# Nanobody side chains at the surface of an MDMPI C-terminal domain

The target, an MDMPI C-terminal domain-containing protein from Thermomonosporaceae: MDDGRTPELRLAALAAHLSARRLDVGLDSRGLRVRKAQAKGHVEDTISCRVRPEDGGRLWYFTSGGEPIAPADRVTDAAVFVLGHLAGEGR

The starting nanobody: QVQLQESGGGLVQAGGSLRLSCAGSGRIFSKQDVAWFRQAPGKEREFVSSILLSDPNQVYRDSVKGRFTIARDNAANAVYLQMNSLKPEDTAVYYCAAISFNGQPQYWGQGTQVTVSS

Folding the sequences together gives this model.
């Protein structure tokens, strides 16, 4: 029986991978906050995990702007995407 | 078939410490990611911490970072949650879960009550 906690566990897995890549991460009920320090200030986003109807209802990671990142079982791909996303968004 | 049993809960004053244990009954338990969740009365069960098989291996929700520590002991077939600097807001039933390959909770324990008085 699925108790609805799978998205939180997928965010926890992504948090571990992003932290290993030296991102500052925080996990709470709103999602996974990721932050990258820059020479002046920082750049950050909040990643969510939810069903993607367009992909057969599979769970995916999303940016705060709603951009699909990767299927939630592809956690390494998601981490690489987030790194690129933060580099592009914080310029 | 894996059975999980939490223990170590109890009543403690704010600022105190408790150590929770999650004992597994099957050899596959040492090969699974494990997570702690908690549920306060009238609230949804929420993620607390996980220990993954891969590196990096420990994850914490923000509200417990620096206060709680998760560790695995494969010889004992157990996972522990050391809870320091406890606050009344930590009061809940704590559950451990073994996590399947597809990232879903596969097995749950029955829970252990933690009550933090002010």
């Amino acid at each position: 029986m699925d108790d609805g906690r799978t998205p939180e566990l997928r965010l926890a897995a992504l948090a571990a991978h992003l932290s290993a890549r030296r991102l500052d991460v925080g996990l709470d009920s709103r999602g996974l906050r990721v932050r990258k320090a820059q020479a002046k200030g920082h750049v950050e986003d909040t990643i969510s995990c939810r069903v993607r109807p367009e992909d057969g209802g599979r769970l995916w990671y999303f940016t705060s702007g709603g951009e699909p990142i990767a299927p939630a079982d592809r956690v390494t791909d998601a981490a690489v995407f987030v790194l690129g996303h933060l580099a592009g968004e914080g310029r | 078939q894996v059975q999980l049993q939490e223990s170590g809960g109890g009543l403690v004053q704010a600022g105190g410490s408790l150590r929770l244990s999650c004992a597994g009954s099957g050899r596959i338990f040492s090969k699974q990611d494990v997570a702690w969740f908690r549920q306060a009365p009238g609230k949804e069960r929420e993620f607390v911490s996980s220990i993954l098989l891969s590196d990096p291996n420990q994850v914490y929700r923000d509200s417990v970072k620096g206060r709680f520590t998760i560790a695995r002991d494969n010889a004992a077939n157990a996972v522990y949650l050391q809870m320091n600097s406890l606050k009344p807001e930590d009061t809940a039933v704590y559950y451990c879960a073994a996590i399947s390959f597809n990232g879903q909770p596969q097995y749950w324990g029955q829970g252990t009550q933690v009550t933090v008085s002010s």

The site centred on a target helix bearing Arg5, Leu9 and several alanines, beside a strand containing Leu27. The nanobody met it with its framework and two loops, CDR2 and CDR3. Numbering is sequential along each chain, not an antibody scheme.

All structures and binding outcomes were computed, and none was measured. Each design was made from, and compared with, the best so far, called the baseline.

## The helix face between CDR2 and CDR3

The first design changed leucine 52 to phenylalanine in CDR2, and predicted binding strength seemed much higher than the baseline's. Leucine had only grazed the target's Ala16, whereas the ring lay against Ala12, Ala13 and Ala16. Alanines leave a shallow, nonpolar surface, which a flat ring probably covered better. This became the baseline.

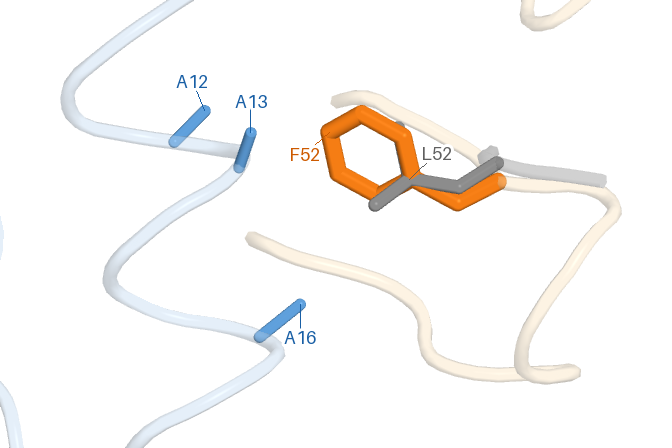
Leucine 52 to phenylalanine beside target Ala12, Ala13 and Ala16, with the old side chain gray, the new one orange and target residues blue. Each close-up shows one of several predicted models, with close polar atoms joined by dashes; a bond that most other predictions lack is treated as absent in the text.

Mutating proline 105 to valine in CDR3 appeared to leave predicted affinity about where it was. Proline had rested on the target's Thr6 and Leu9, while valine merely brushed Leu9, apparently at little cost. The baseline stayed.

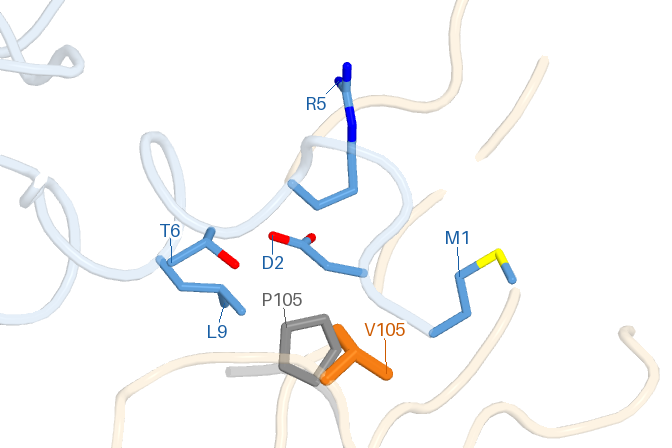
Proline 105 to valine near target Arg5, Thr6 and Leu9.

Combining phenylalanine 52 to threonine, asparagine 57 to methionine, isoleucine 99 to tryptophan and glutamine 106 to leucine greatly reduced predicted binding. The binder's Trp99 reached the target's Leu9, Ala12 and Ala13, and its Met57 met Ala20, but Thr52 hardly reached Ala16. The new contacts may not have compensated for the missing ring.

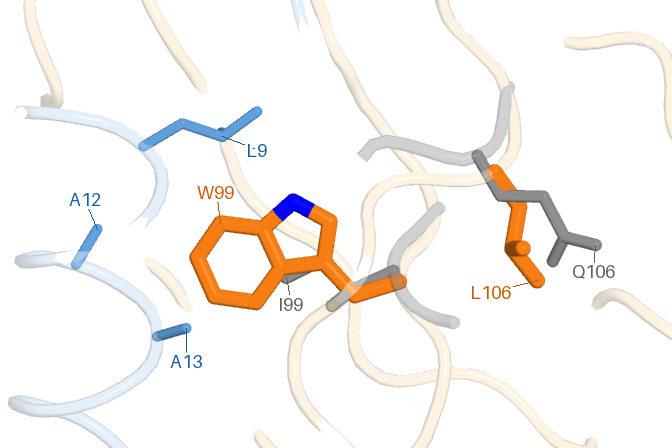
Isoleucine 99 to tryptophan and glutamine 106 to leucine, with target Leu9, Ala12 and Ala13 and the old binder laid onto the new pose.

Set against the baseline, phenylalanine 52 to leucine with asparagine 57 to aspartate and tyrosine 107 to lysine gave far inferior predicted binding. Leu52 again only skimmed the target's Ala16, the other two new residues made no steady contact, and the pose shifted. Undoing the first mutation plausibly explained much of the loss.

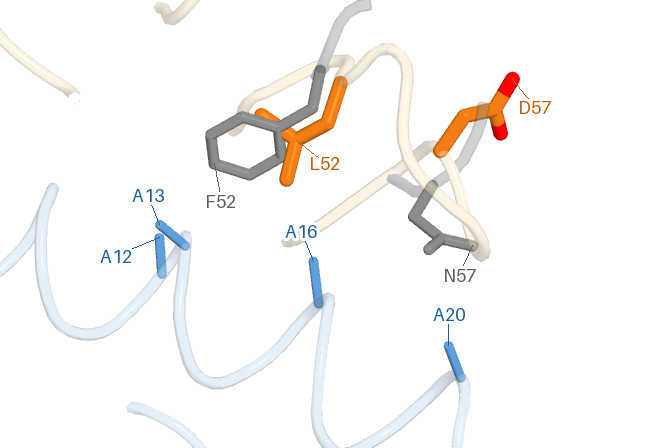
Phenylalanine 52 to leucine and asparagine 57 to aspartate near target Ala12, Ala13, Ala16 and Ala20.

Given isoleucine 99 to glycine, glycine 103 to arginine and tyrosine 107 to arginine, all in CDR3, predicted binding dropped. Binder positions 47, 99 and 105 lost their packing against the target's Leu9, though Gln106 gained some. The new Arg103 lay near the target's Arg10, so like charges may also have contributed.

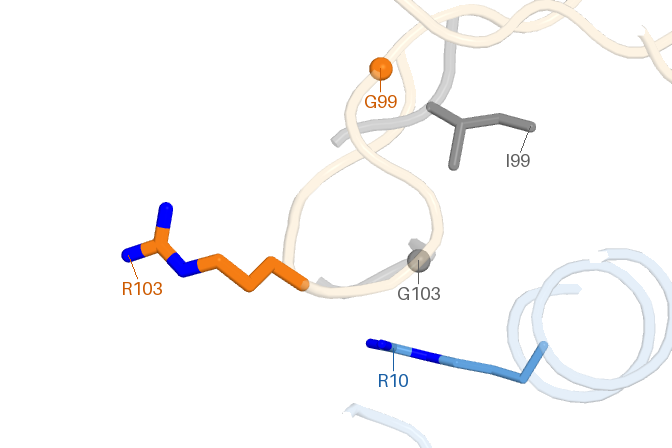
Glycine 103 to arginine and isoleucine 99 to glycine, with target Arg10 and the old binder laid onto the new pose.

For phenylalanine 52 to tryptophan alone, modelled binding was severely impaired. The larger ring kept all three target alanines and added Leu9, so the contacts did not explain the result. Its bulk may have fitted poorly.

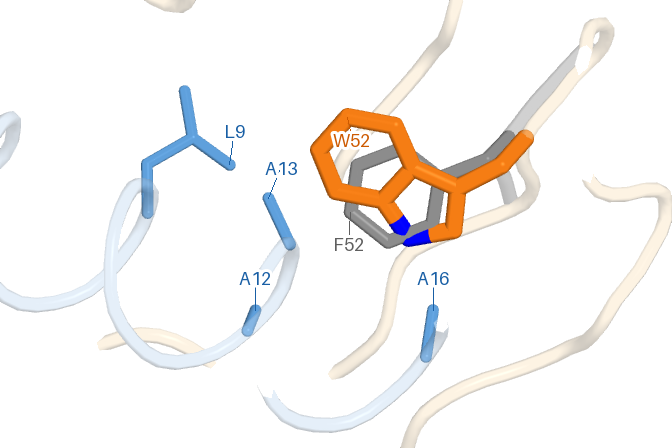
Phenylalanine 52 to tryptophan beside target Leu9, Ala12, Ala13 and Ala16.

With asparagine 57 to serine, isoleucine 99 to alanine and glutamine 106 to lysine, predicted binding strength seemed higher. Neither Ser57 nor Lys106 held a steady contact. Ala99 largely withdrew from the target's Leu9, as did the binder's Phe37 and Phe47, while Phe52 gained Leu9 and gave up Ala16. A smaller residue 99 perhaps let the ring settle differently, but no mutation was isolated. All three entered the baseline.

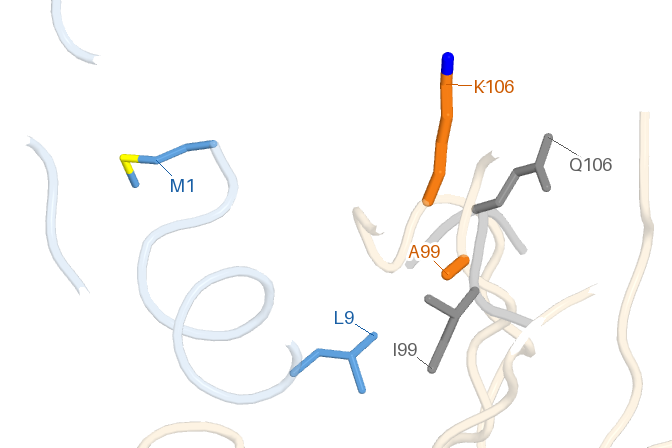
Isoleucine 99 to alanine and glutamine 106 to lysine, with target Met1 and Leu9.

## The neighbourhood of target Leu9 and Ala12

Alanine 35 to valine in CDR1, phenylalanine 52 to alanine and proline 105 to serine appeared to leave predicted affinity much lower. No reliable pose emerged, so the new contacts were unknown. Both Phe52 and Pro105 had covered the target's Leu9, and shrinking them probably removed useful nonpolar surface.

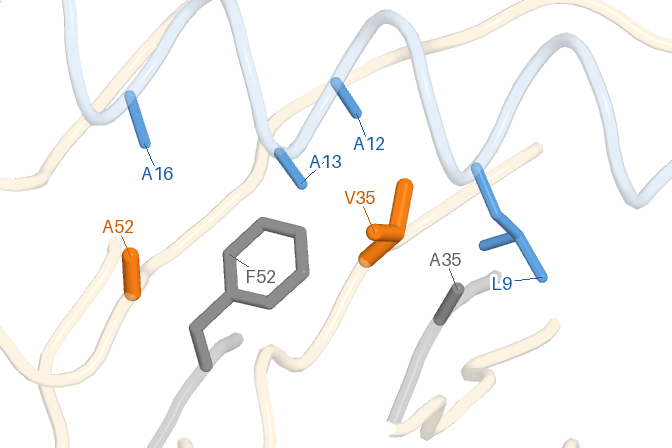
Phenylalanine 52 to alanine and alanine 35 to valine, with target Leu9, Ala12, Ala13 and Ala16.

Serine 50 to glutamine, phenylalanine 52 to tyrosine, asparagine 102 to glutamine and glycine 103 to alanine together sharply reduced predicted binding. The binder could not be placed with confidence. Positions 50 and 52 had faced the target's Leu9 and Ala12, where larger polar groups might be costly to bury, although tyrosine was never tested alone.

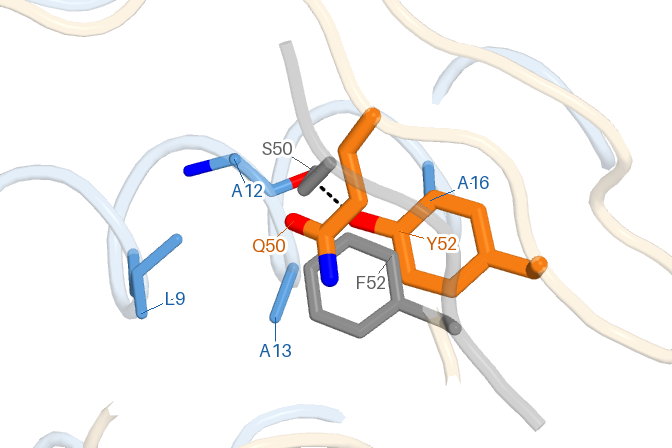
Phenylalanine 52 to tyrosine and serine 50 to glutamine, with target Leu9, Ala12, Ala13 and Ala16.

Compared with the baseline, valine 59 to histidine, glutamine 104 to tyrosine and proline 105 to glutamate gave far inferior computed binding. The pose was again uncertain. Val59 had lain against the target's Ala12 and Ala16, and Pro105 against Arg5, Thr6 and Leu9. Polar replacements may have suited these largely nonpolar contacts poorly.

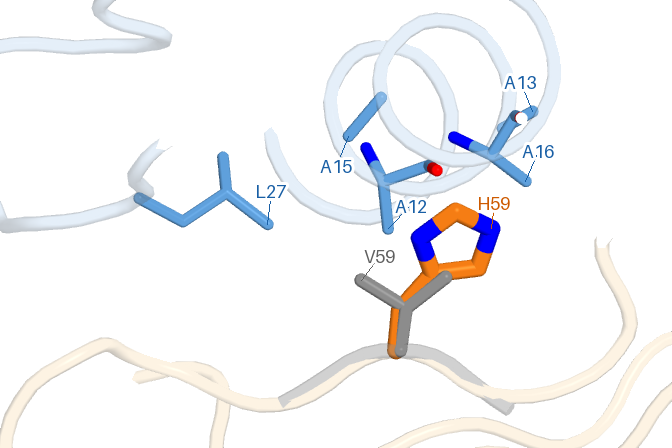
Valine 59 to histidine, laid onto the earlier pose, near target Ala12, Ala15, Ala16 and Leu27.

Given serine 50 to phenylalanine in CDR2, predicted binding dropped steeply. Serine had made only glancing contact, whereas the new ring covered the target's Leu9, Ala12 and Ala13. However, the binder's Phe52 lost Leu9 and Ala12 while regaining Ala16, and Pro56 lost Ala20. The two rings apparently competed for one patch.

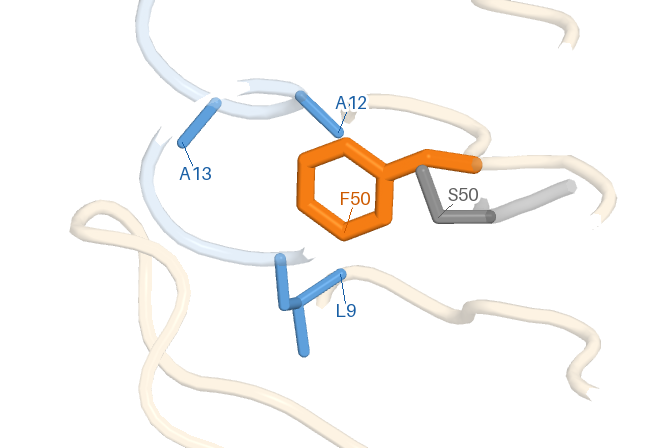
Serine 50 to phenylalanine beside target Leu9, Ala12 and Ala13.

## CDR3 between target Thr6 and Val75

With leucine 53 to methionine, serine 100 to threonine, glycine 103 to tyrosine and proline 105 to valine, modelled binding was improved. Met53 and Thr100 made no steady contact. Tyr103 reached the target's Ala13 and Val75, extending the interface beyond glycine's reach. Val105 kept Leu9 and formed a backbone hydrogen bond with Thr6. Since valine alone had been neutral on an earlier baseline, tyrosine was a plausible but unproven contributor. All four were carried forward.

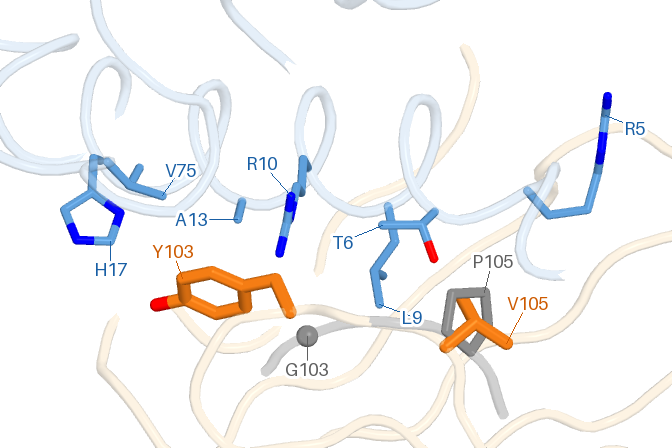
Proline 105 to valine and glycine 103 to tyrosine, with target Thr6, Leu9, Ala13 and Val75.

For phenylalanine 52 to isoleucine, aspartate 55 to glycine, tyrosine 103 to glycine and glutamine 104 to glutamate, predicted binding strength seemed far lower. Ile52 kept only a faint contact with the target's Ala16, Gly103 lost Val75, and Glu104 left Thr6. Removing both rings probably uncovered too much of the helix.

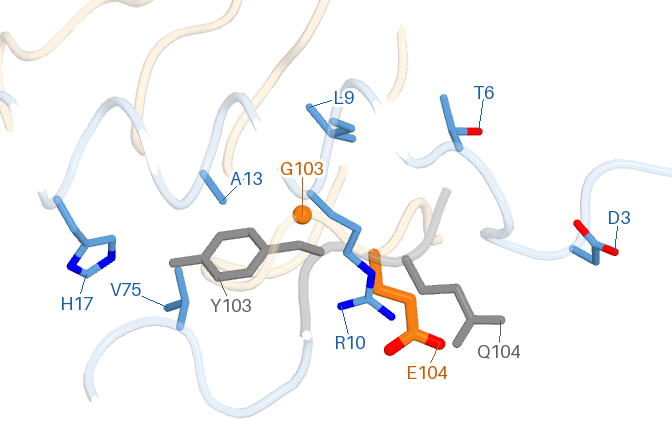
Tyrosine 103 to glycine and glutamine 104 to glutamate, with target Thr6, Arg10, Ala13 and Val75.

Valine 105 to phenylalanine alone appeared to leave predicted affinity much lower. The ring still met the target's Leu9, but the hydrogen bond to Thr6 disappeared. The binder's Phe37 and Arg45 lost their packing against Arg5, and Phe52 lost Leu9. Despite a new salt bridge from binder Arg61 to target Glu8, the extra bulk seemed to unsettle the interface.

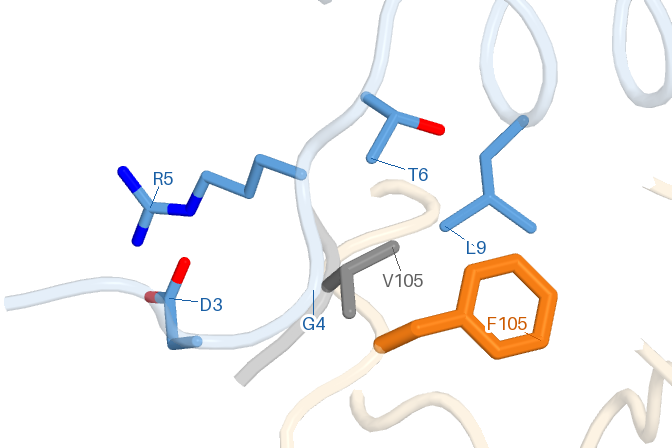
Valine 105 to phenylalanine near target Arg5, Thr6 and Leu9.

Serine 50 to arginine, phenylalanine 52 to isoleucine, tyrosine 103 to phenylalanine and valine 105 to proline greatly reduced predicted binding. No dependable pose resulted. Placing a long, charged residue near the target's Leu9 while removing the ring at 52 was a likely cause, so little could be learned about the hydroxyl of Tyr103.

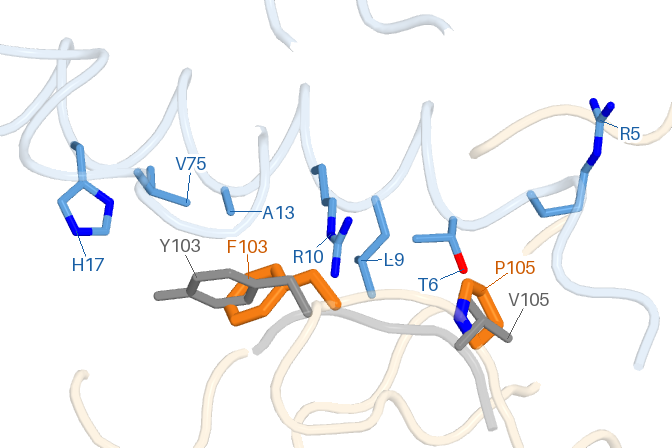
Tyrosine 103 to phenylalanine and valine 105 to proline, laid onto the earlier pose, with target Thr6, Leu9, Ala13 and Val75.

Against the baseline, phenylalanine 52 to valine, valine 59 to threonine, tyrosine 103 to alanine and valine 105 to leucine gave far inferior predicted binding. The model found no convincing placement. The first three had all covered target alanines, and smaller or more polar substitutes presumably weakened that packing.

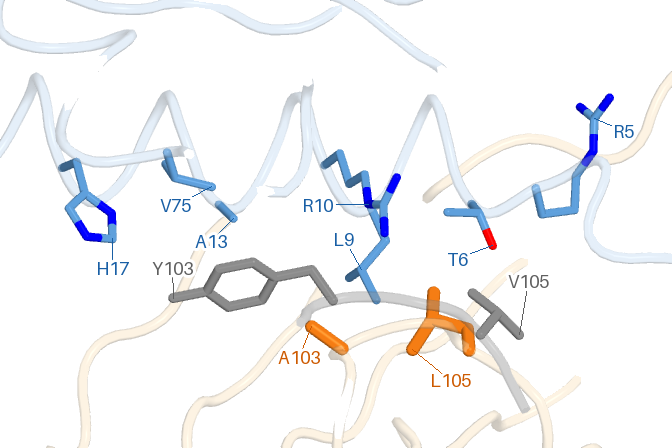
Tyrosine 103 to alanine and valine 105 to leucine, laid onto the earlier pose, with target Thr6, Leu9, Ala13 and Val75.

## The whole interface

The best design, predicted to bind far better than the start and with a confidently modelled interface, carried Phe52, Met53, Ser57, Ala99, Thr100, Tyr103, Val105 and Lys106: QVQLQESGGGLVQAGGSLRLSCAGSGRIFSKQDVAWFRQAPGKEREFVSSIFMSDPSQVYRDSVKGRFTIARDNAANAVYLQMNSLKPEDTAVYYCAAATFNYQVKYWGQGTQVTVSS

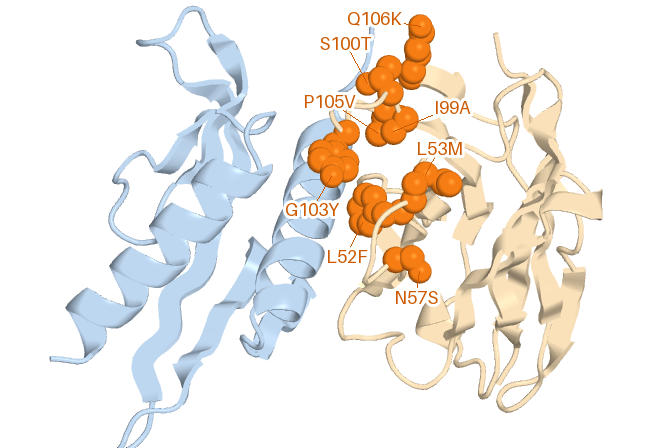
The final complex, with the target pale blue, the binder pale orange and side chains differing from the start as orange spheres.

The predictions favored well-fitted nonpolar coverage of the target's Leu9, Ala12, Ala13 and Ala16. Phenylalanine at binder position 52 had the clearest support, since leucine and tryptophan each fared much worse. They also favored compact valine or proline at 105 and, less certainly, valine at 59, alanine at 99 and tyrosine at 103, reaching toward the target's Val75.

The unmutated framework supplied the remaining anchors. The binder's Phe37, Arg45 and Trp108 lay against target Arg5, which formed a salt bridge with Glu44, and Phe47 covered Glu8, Ala12 and Leu27. The binder's Asp62 hydrogen-bonded to the backbone of target Leu27 and paired with Arg33.

The predictions argued against phenylalanine at 50 or 105 and, more tentatively, against polar groups facing the nonpolar patch. Extra contacts were a poor guide when they displaced a side chain that already fitted.